Researcher: A lone loop tryptophan sits beside a helical surface on our target, a VOC domain-containing protein. The binder is a nanobody, numbered sequentially rather than by an antibody scheme.

Target: MLDHVSITVSDIAAAEKFYDAIMHALGIVKVGRRDDWLGYGERSRASYPDRVYISIRKGAKPDDAPGRHWCFKAKWQTQVDAFWDAGIAAGGSDEGAPGLRSYHTSYYAAFLRDPDGNRIEAVCHAAV

Starting binder: EVQLQESGGGLVQAGGSLRLSCAASGSIDNIYYMGWYRQAPGKQREVVAVIFLDGSPAYVDSVKGRFTISRDNAKNTVYLQMNSLKPEDTAVYYCNVKMSAPAGPSEWGKGTLVTVSS

Predicted structure:
């Protein structure tokens, strides 16, 4: 469905600290960096057309629009725990501790804001 | 089940150092990450530092450059070297160990008190 998405941040150094931590916690590899962007995940190529990646791009500090929300999949519930702990340790803010949510029986999630206030979620749908 | 034993707390003057230890035993086959947390009087427990199986750490800004988290895989022990201690570091310090799968219950130890005097 998605090939890539971008997240706007105002401070690449602060963002790099935060996104390196949460992506490592989720087992997502870093693709690269520049002065004005960061890349995580895997770039699609002609031989690998189904890959997905995230870019973090420097821009004006984003507003708090309700529809700006990024949710990453975790393989295990412990990756959701790690996402939350590592994100807070790396300059993020707590928006909901790891736990089950009422959306379905295995919806285990945590919620953070990045240093600019972007809403970031990690979710595991596996029972473990 | 996992058993955690924190040690190394005490009273220290500002600018001093302490080394905390947390020994993990029991069903610890699939550790994903370990962490140190602290709870100051009247505050919620907060993360201080985490360390992953590959040795990668993360630190809150208030301790970065002063605290170092490390692990000894042979002893299933995580350490927190705390240098340049400040009165604001006064808290009960807890460790935790998190498994990849199957996830075990999250259990906290009794903690170890660190008091930093002016």
């Amino acid at each position: 469905m998605l090939d890539h998405v971008s997240i706007t941040v105002s401070d690449i150094a602060a963002a790099e600290k935060f996104y390196d931590a949460i992506m490592h916690a989720l087992g997502i590899v870093k693709v690269g960096r520049r002065d004005d962007w960061l890349g995580y995940g895997e770039r699609s190529r002609a031989s690998y057309p189904d890959r997905v990646y995230i870019s973090i791009r420097k821009g004006a500090k984003p507003d708090d629009a309700p529809g700006r929300h990024w949710c990453f999949k975790a393989k295990w519930q412990t990756q959701v725990d790690a996402f939350w702990d590592a994100g807070i340790a790396a300059g993020g803010s707590d928006e909901g501790a790891p736990g089950l949510r009422s959306y379905h029986t295995s919806y285990y999630a945590a919620f953070l804001r990045d240093p600019d206030g972007n809403r970031i979620e990690a979710v595991c749908h596996a029972a473990v | 089940e996992v058993q955690l034993q924190e040690s190394g707390g005490g009273l220290v003057q500002a600018g001093g150092s302490l080394r905390l230890s947390c020994a993990a035993s029991g069903s610890i086959d699939n550790i994903y990450y370990m962490g140190w947390y602290r709870q100051a009087p009247g505050k919620q427990r907060e993360v201080v530092a985490v360390i992953f199986l590959d040795g990668s750490p993360a630190y809150v800004d208030s301790v970065k450059g002063r605290f170092t988290i490390s692990r000894d895989n042979a002893k299933n022990t995580v350490y927190l070297q705390m240098n340049s201690l400040k009165p604001e570091d006064t808290a009960v310090y807890y460790c935790n160990v998190k498994m990849s799968a199957p996830a075990g219950p999250s259990e906290w130890g009794k903690g170890t008190l660190v008091t930093v005097s002016s």

How do they meet?

Modeller: All structures and binding effects here are computed, not measured. The binder's CDR1 residues Y32 and Y33 lie against target T78 and A82, while F52 in CDR2 covers target H24 and A25. CDR3 reaches that tryptophan, W76, and the framework meets target K17, D85, I88 and A89. Each variant is made from the best design so far, the template.

Researcher: Is A to S at position 101 of the binder worth it?

Modeller: Probably not; binding is predicted to fall sharply. This CDR3 alanine rests against target W76, whereas the serine variant has no reliable pose. A hydroxyl may suit that aromatic surface poorly.

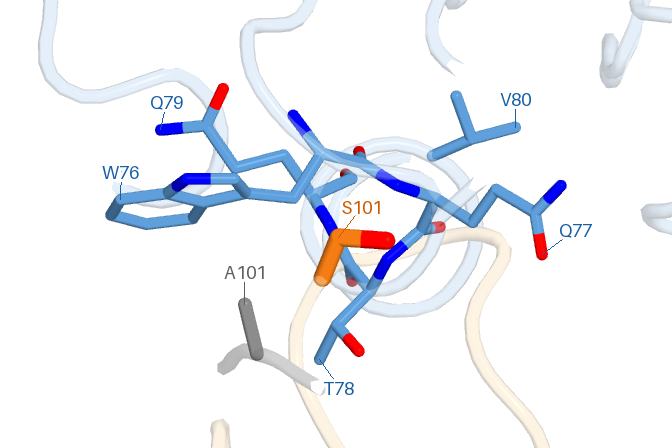
A to S at position 101, laid onto the template's pose, with the old side chain gray, the new orange, and target W76 to V80 blue. The close-ups each come from a single predicted structure, whose polar contacts are dashed; only those that persist from model to model count as bonds in the text.

Researcher: Could K to R at position 98 boost binding?

Modeller: No, it is expected to reduce binding. In CDR3, K98 forms a salt bridge with target D81. Arginine only grazes target T78, D81 and D85, and binder Y33 loses its hydrogen bond to the target's A82 backbone. The bulkier charged group may fit less well.

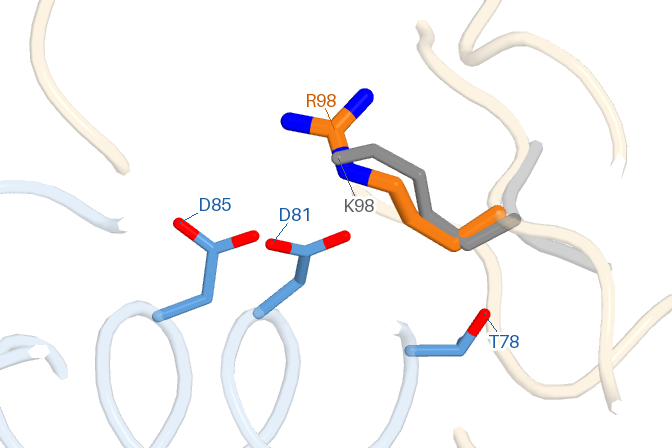
K to R at position 98, with target T78, D81 and D85.

Researcher: Explain what S to A at position 100 does.

Modeller: It leaves predicted binding about unchanged, so the template stays. Either CDR3 side chain lies against target W76, suggesting that the hydroxyl adds little.

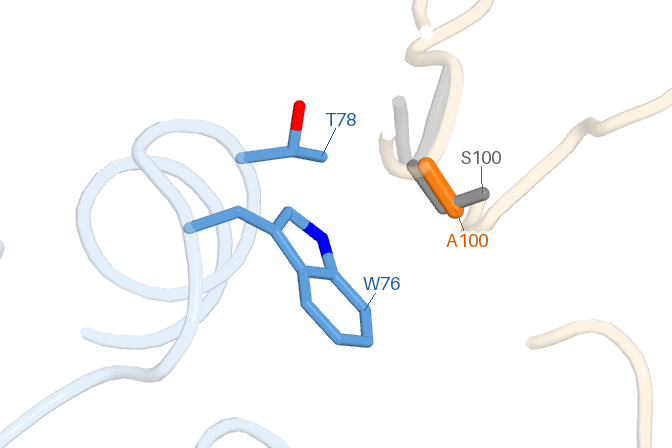
S to A at position 100, with target W76 and T78.

Researcher: I'm thinking about A to T at position 103. Worth it?

Modeller: Probably not; a large loss of binding is predicted. This CDR3 alanine only brushes target T78, and with threonine the binder cannot be placed confidently. So faint a contact doesn't explain the loss.

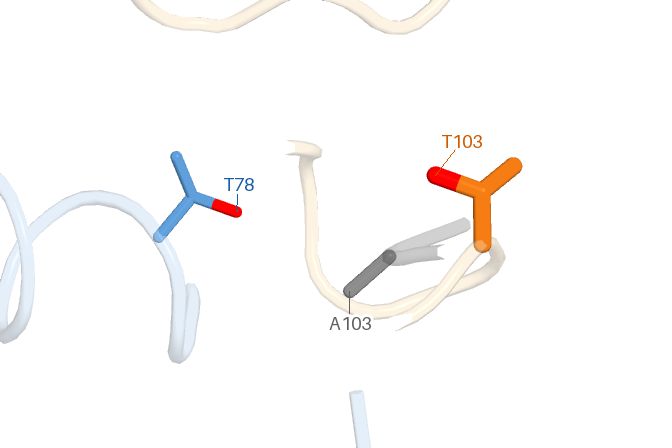
A to T at position 103, laid onto the template's pose, with target T78.

Researcher: Could Y to L at position 33 strengthen binding?

Modeller: Yes, a gain is predicted, and this variant becomes the template. The CDR1 tyrosine touches target T78, D81, A82 and D85, hydrogen bonding to D85 and the backbone of D81 and A82. Leucine keeps only the packing against A82, and binder Y32 loses some packing too. However, binder V50 now reaches target D85, and binder K98 gains contact with A82 and a salt bridge to D85. The smaller side chain may make room for that charge pair.

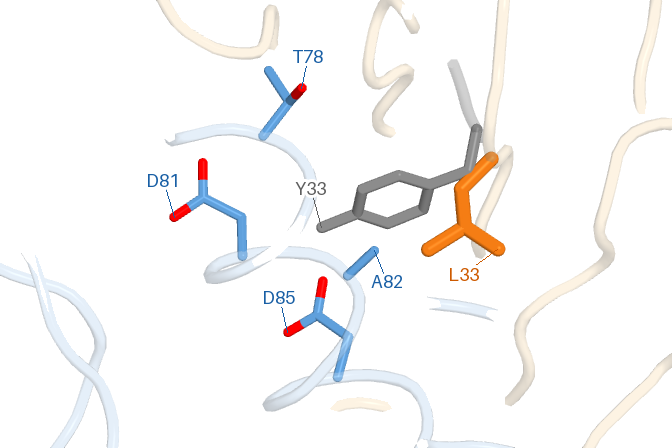
Y to L at position 33, with target T78, D81, A82 and D85.

Researcher: What does A to Y at position 58 do?

Modeller: It greatly impairs predicted binding. The CDR2 alanine sits against target A89, but with tyrosine the binder adopts a different pose, where the ring meets target V128. It is probably too large for the original spot.

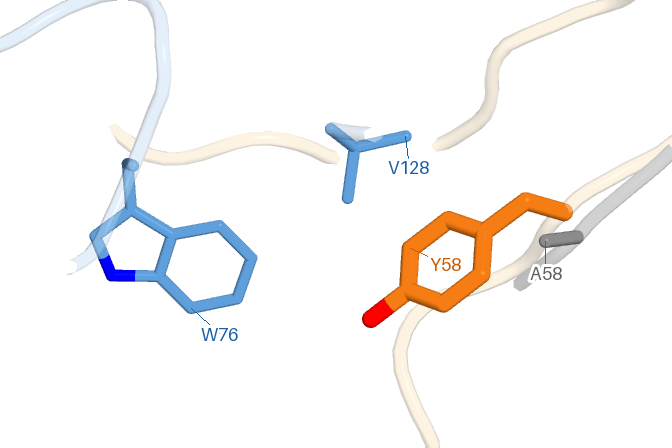
A to Y at position 58, the template laid onto the variant's pose, with target W76 and V128.

Researcher: Is A to I at position 58 worthwhile?

Modeller: Probably, yes. A gain in binding is predicted, and I58 joins L33 in the template. Isoleucine keeps target A89 and adds A21, A86 and A90, although binder V50 and K98 lose their packing against target D85 and A82, respectively. A medium-sized aliphatic group seems to match this alanine-rich patch, reaching further than alanine without tyrosine's bulk.

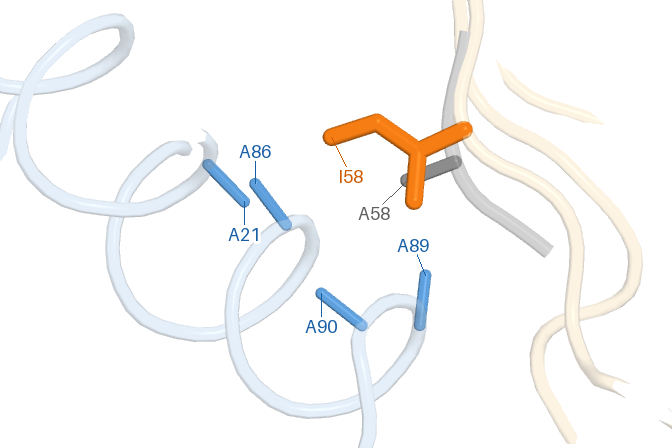
A to I at position 58, with target A21, A86, A89 and A90.

Researcher: Could G to D at position 104 improve binding?

Modeller: No, weaker binding is expected. The CDR3 glycine scarcely meets target T78, and aspartate finds no lasting partner. The contacts leave the cause unclear, though the loop may need glycine's flexibility.

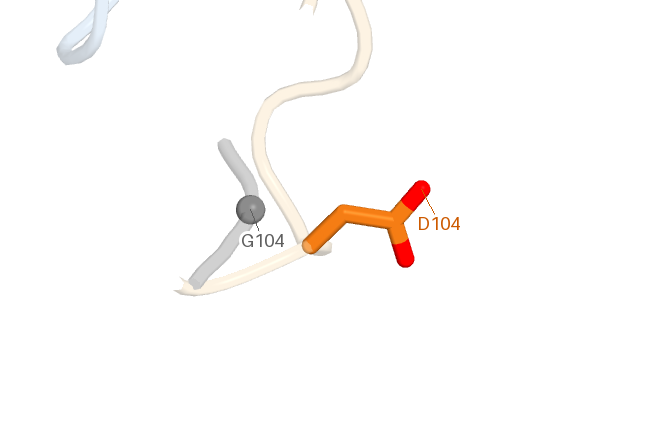
G to D at position 104, with no target residue near enough to draw.

Researcher: Explain what K to R at position 98 does on the current template.

Modeller: It severely impairs modelled binding. Like lysine, arginine lies against target D81 and pairs with D85. Binder L33, A103 and G104 gain contacts, but framework Y37 loses its hydrogen bond and packing with target D85, and binder M99 loses its backbone hydrogen bond to target T78. On both templates, arginine appears to unsettle its neighbours' hydrogen bonds.

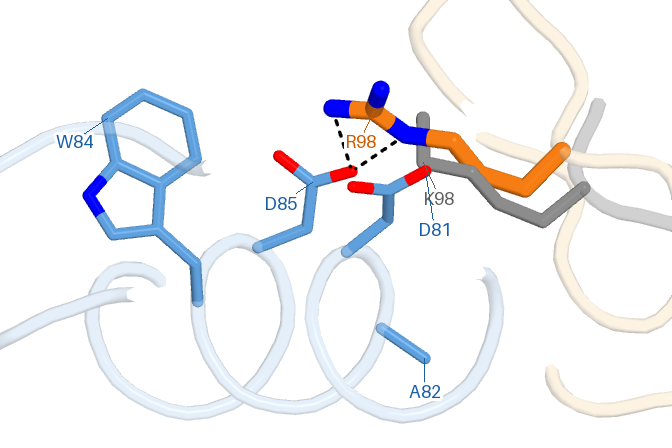
K to R at position 98, with target D81, A82, W84 and D85.

Researcher: Would Y to R at position 59 be worth making?

Modeller: Probably not; predicted binding drops steeply. This CDR2 tyrosine just skims target A89, and arginine skims K17 and A89. Binder K98 and S100 gain packing against target A82 and W76, so the contacts don't account for the drop.

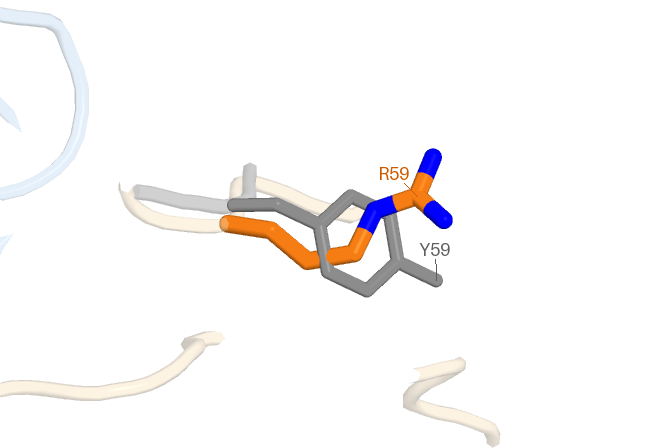
Y to R at position 59, with no target residue near enough to draw.

Researcher: Could Y to N at position 59 boost binding?

Modeller: No, it is predicted to reduce binding, though less than arginine. Asparagine also only grazes target K17 and A89, while binder K98 and S100 gain packing against target D85 and W76. Perhaps tyrosine supports the binder's own structure, and arginine additionally repels target K17.

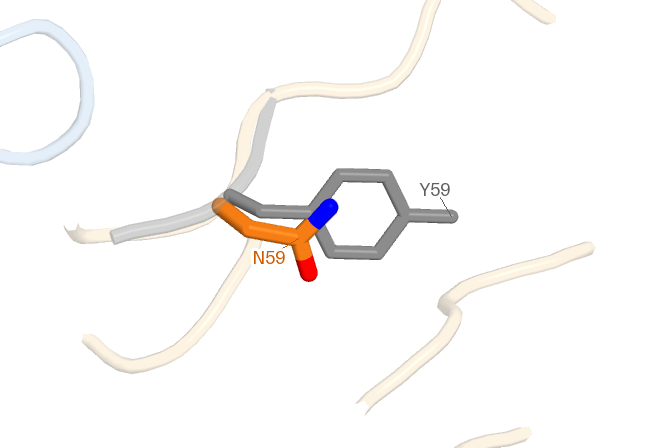
Y to N at position 59, with no target residue near enough to draw.

Researcher: What does Y to F at position 32 do?

Modeller: It enhances predicted binding, and the template takes this substitution. The CDR1 tyrosine hydrogen bonds to the backbone of target H24 and A25 and touches A25 and A82. Phenylalanine gives up those bonds and settles against T78, Q79 and A82, while binder S100 regains target W76. Removing the hydroxyl may free the ring to pack better along the helix.

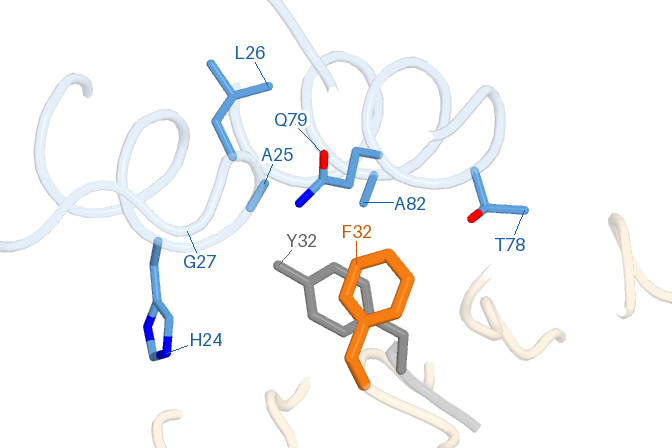
Y to F at position 32, with target residues including H24, A25, T78, Q79 and A82.

Researcher: Is F to T at position 52 worth it?

Modeller: Probably not; much weaker binding is predicted. The CDR2 ring covers target H24 and A25, and the threonine variant has no dependable pose. Threonine is probably too short to replace that packing.

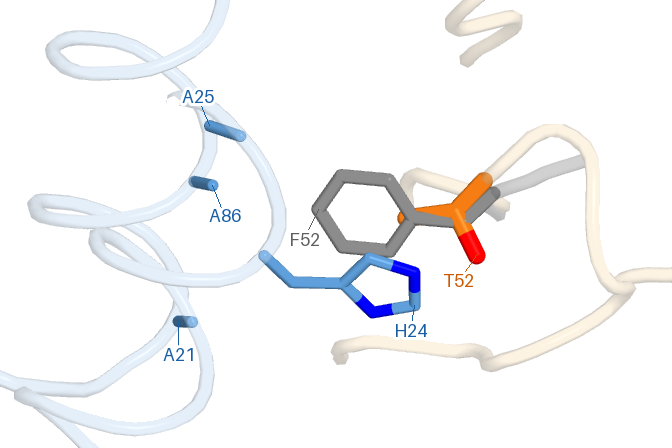
F to T at position 52, laid onto the template's pose, with target A21, H24, A25 and A86.

Researcher: Could F to R at position 52 strengthen binding?

Modeller: No, a large reduction is expected. The ring against target H24 and A25 is gone, and the pose is again uncertain. Length alone seems no substitute for a flat, nonpolar face.

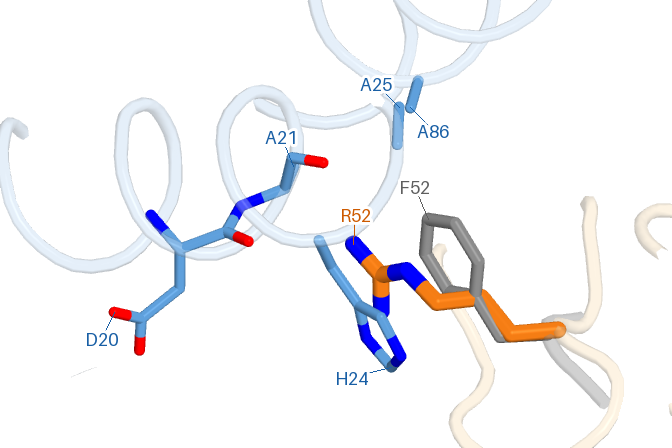
F to R at position 52, laid onto the template's pose, with target D20, A21, H24, A25 and A86.

Researcher: Explain what S to G at position 56 does.

Modeller: It leaves computed binding about level, so serine stays. This CDR2 residue hardly reaches target H24, and glycine makes no stable contact, though binder F52 gains target A86. The serine side chain seems to contribute little.

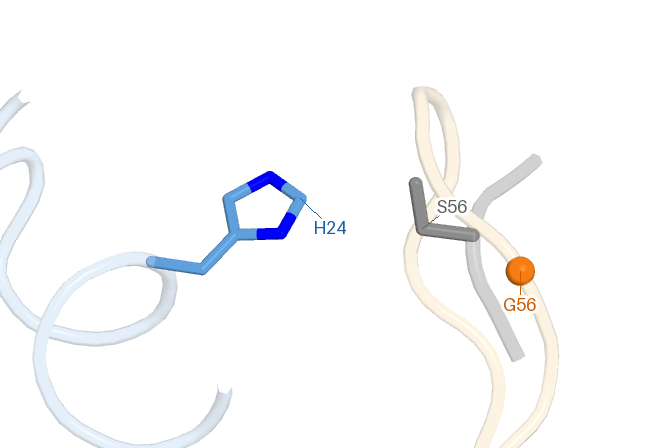
S to G at position 56, with target H24.

Researcher: Which design is best overall?

Modeller: The one combining Y to F at position 32, Y to L at position 33 and A to I at position 58. It is predicted to bind far better than the start, with a confidently modelled interface.

Final binder: EVQLQESGGGLVQAGGSLRLSCAASGSIDNIFLMGWYRQAPGKQREVVAVIFLDGSPIYVDSVKGRFTISRDNAKNTVYLQMNSLKPEDTAVYYCNVKMSAPAGPSEWGKGTLVTVSS

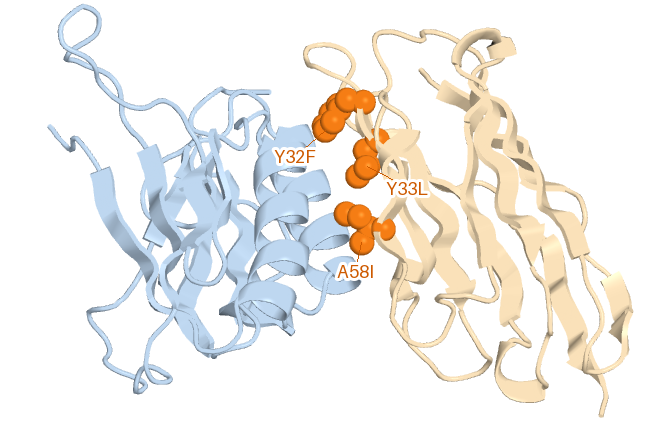
The final complex, with the target pale blue, the binder pale orange and the substituted side chains as orange spheres.

Researcher: What does this target want from a binder?

Modeller: The predictions favor nonpolar side chains sized to its alanine-rich helices: binder F32 and L33 around target A82, aromatic F52 over target H24 and A25, and aliphatic I58 against target A21, A89 and A90. They favor lysine at 98 beside target D81 and D85. Binder Y37, D54 and D61 add polar links to target D85, H24 and K17, respectively, although no variant tests them.

The predictions argue against tyrosine at binder position 58, arginine at 98, and threonine or arginine at 52. They also favor keeping binder A101 against target W76, and retaining binder Y59, A103 and G104, where substitutions lower predicted binding despite minimal contact with the target.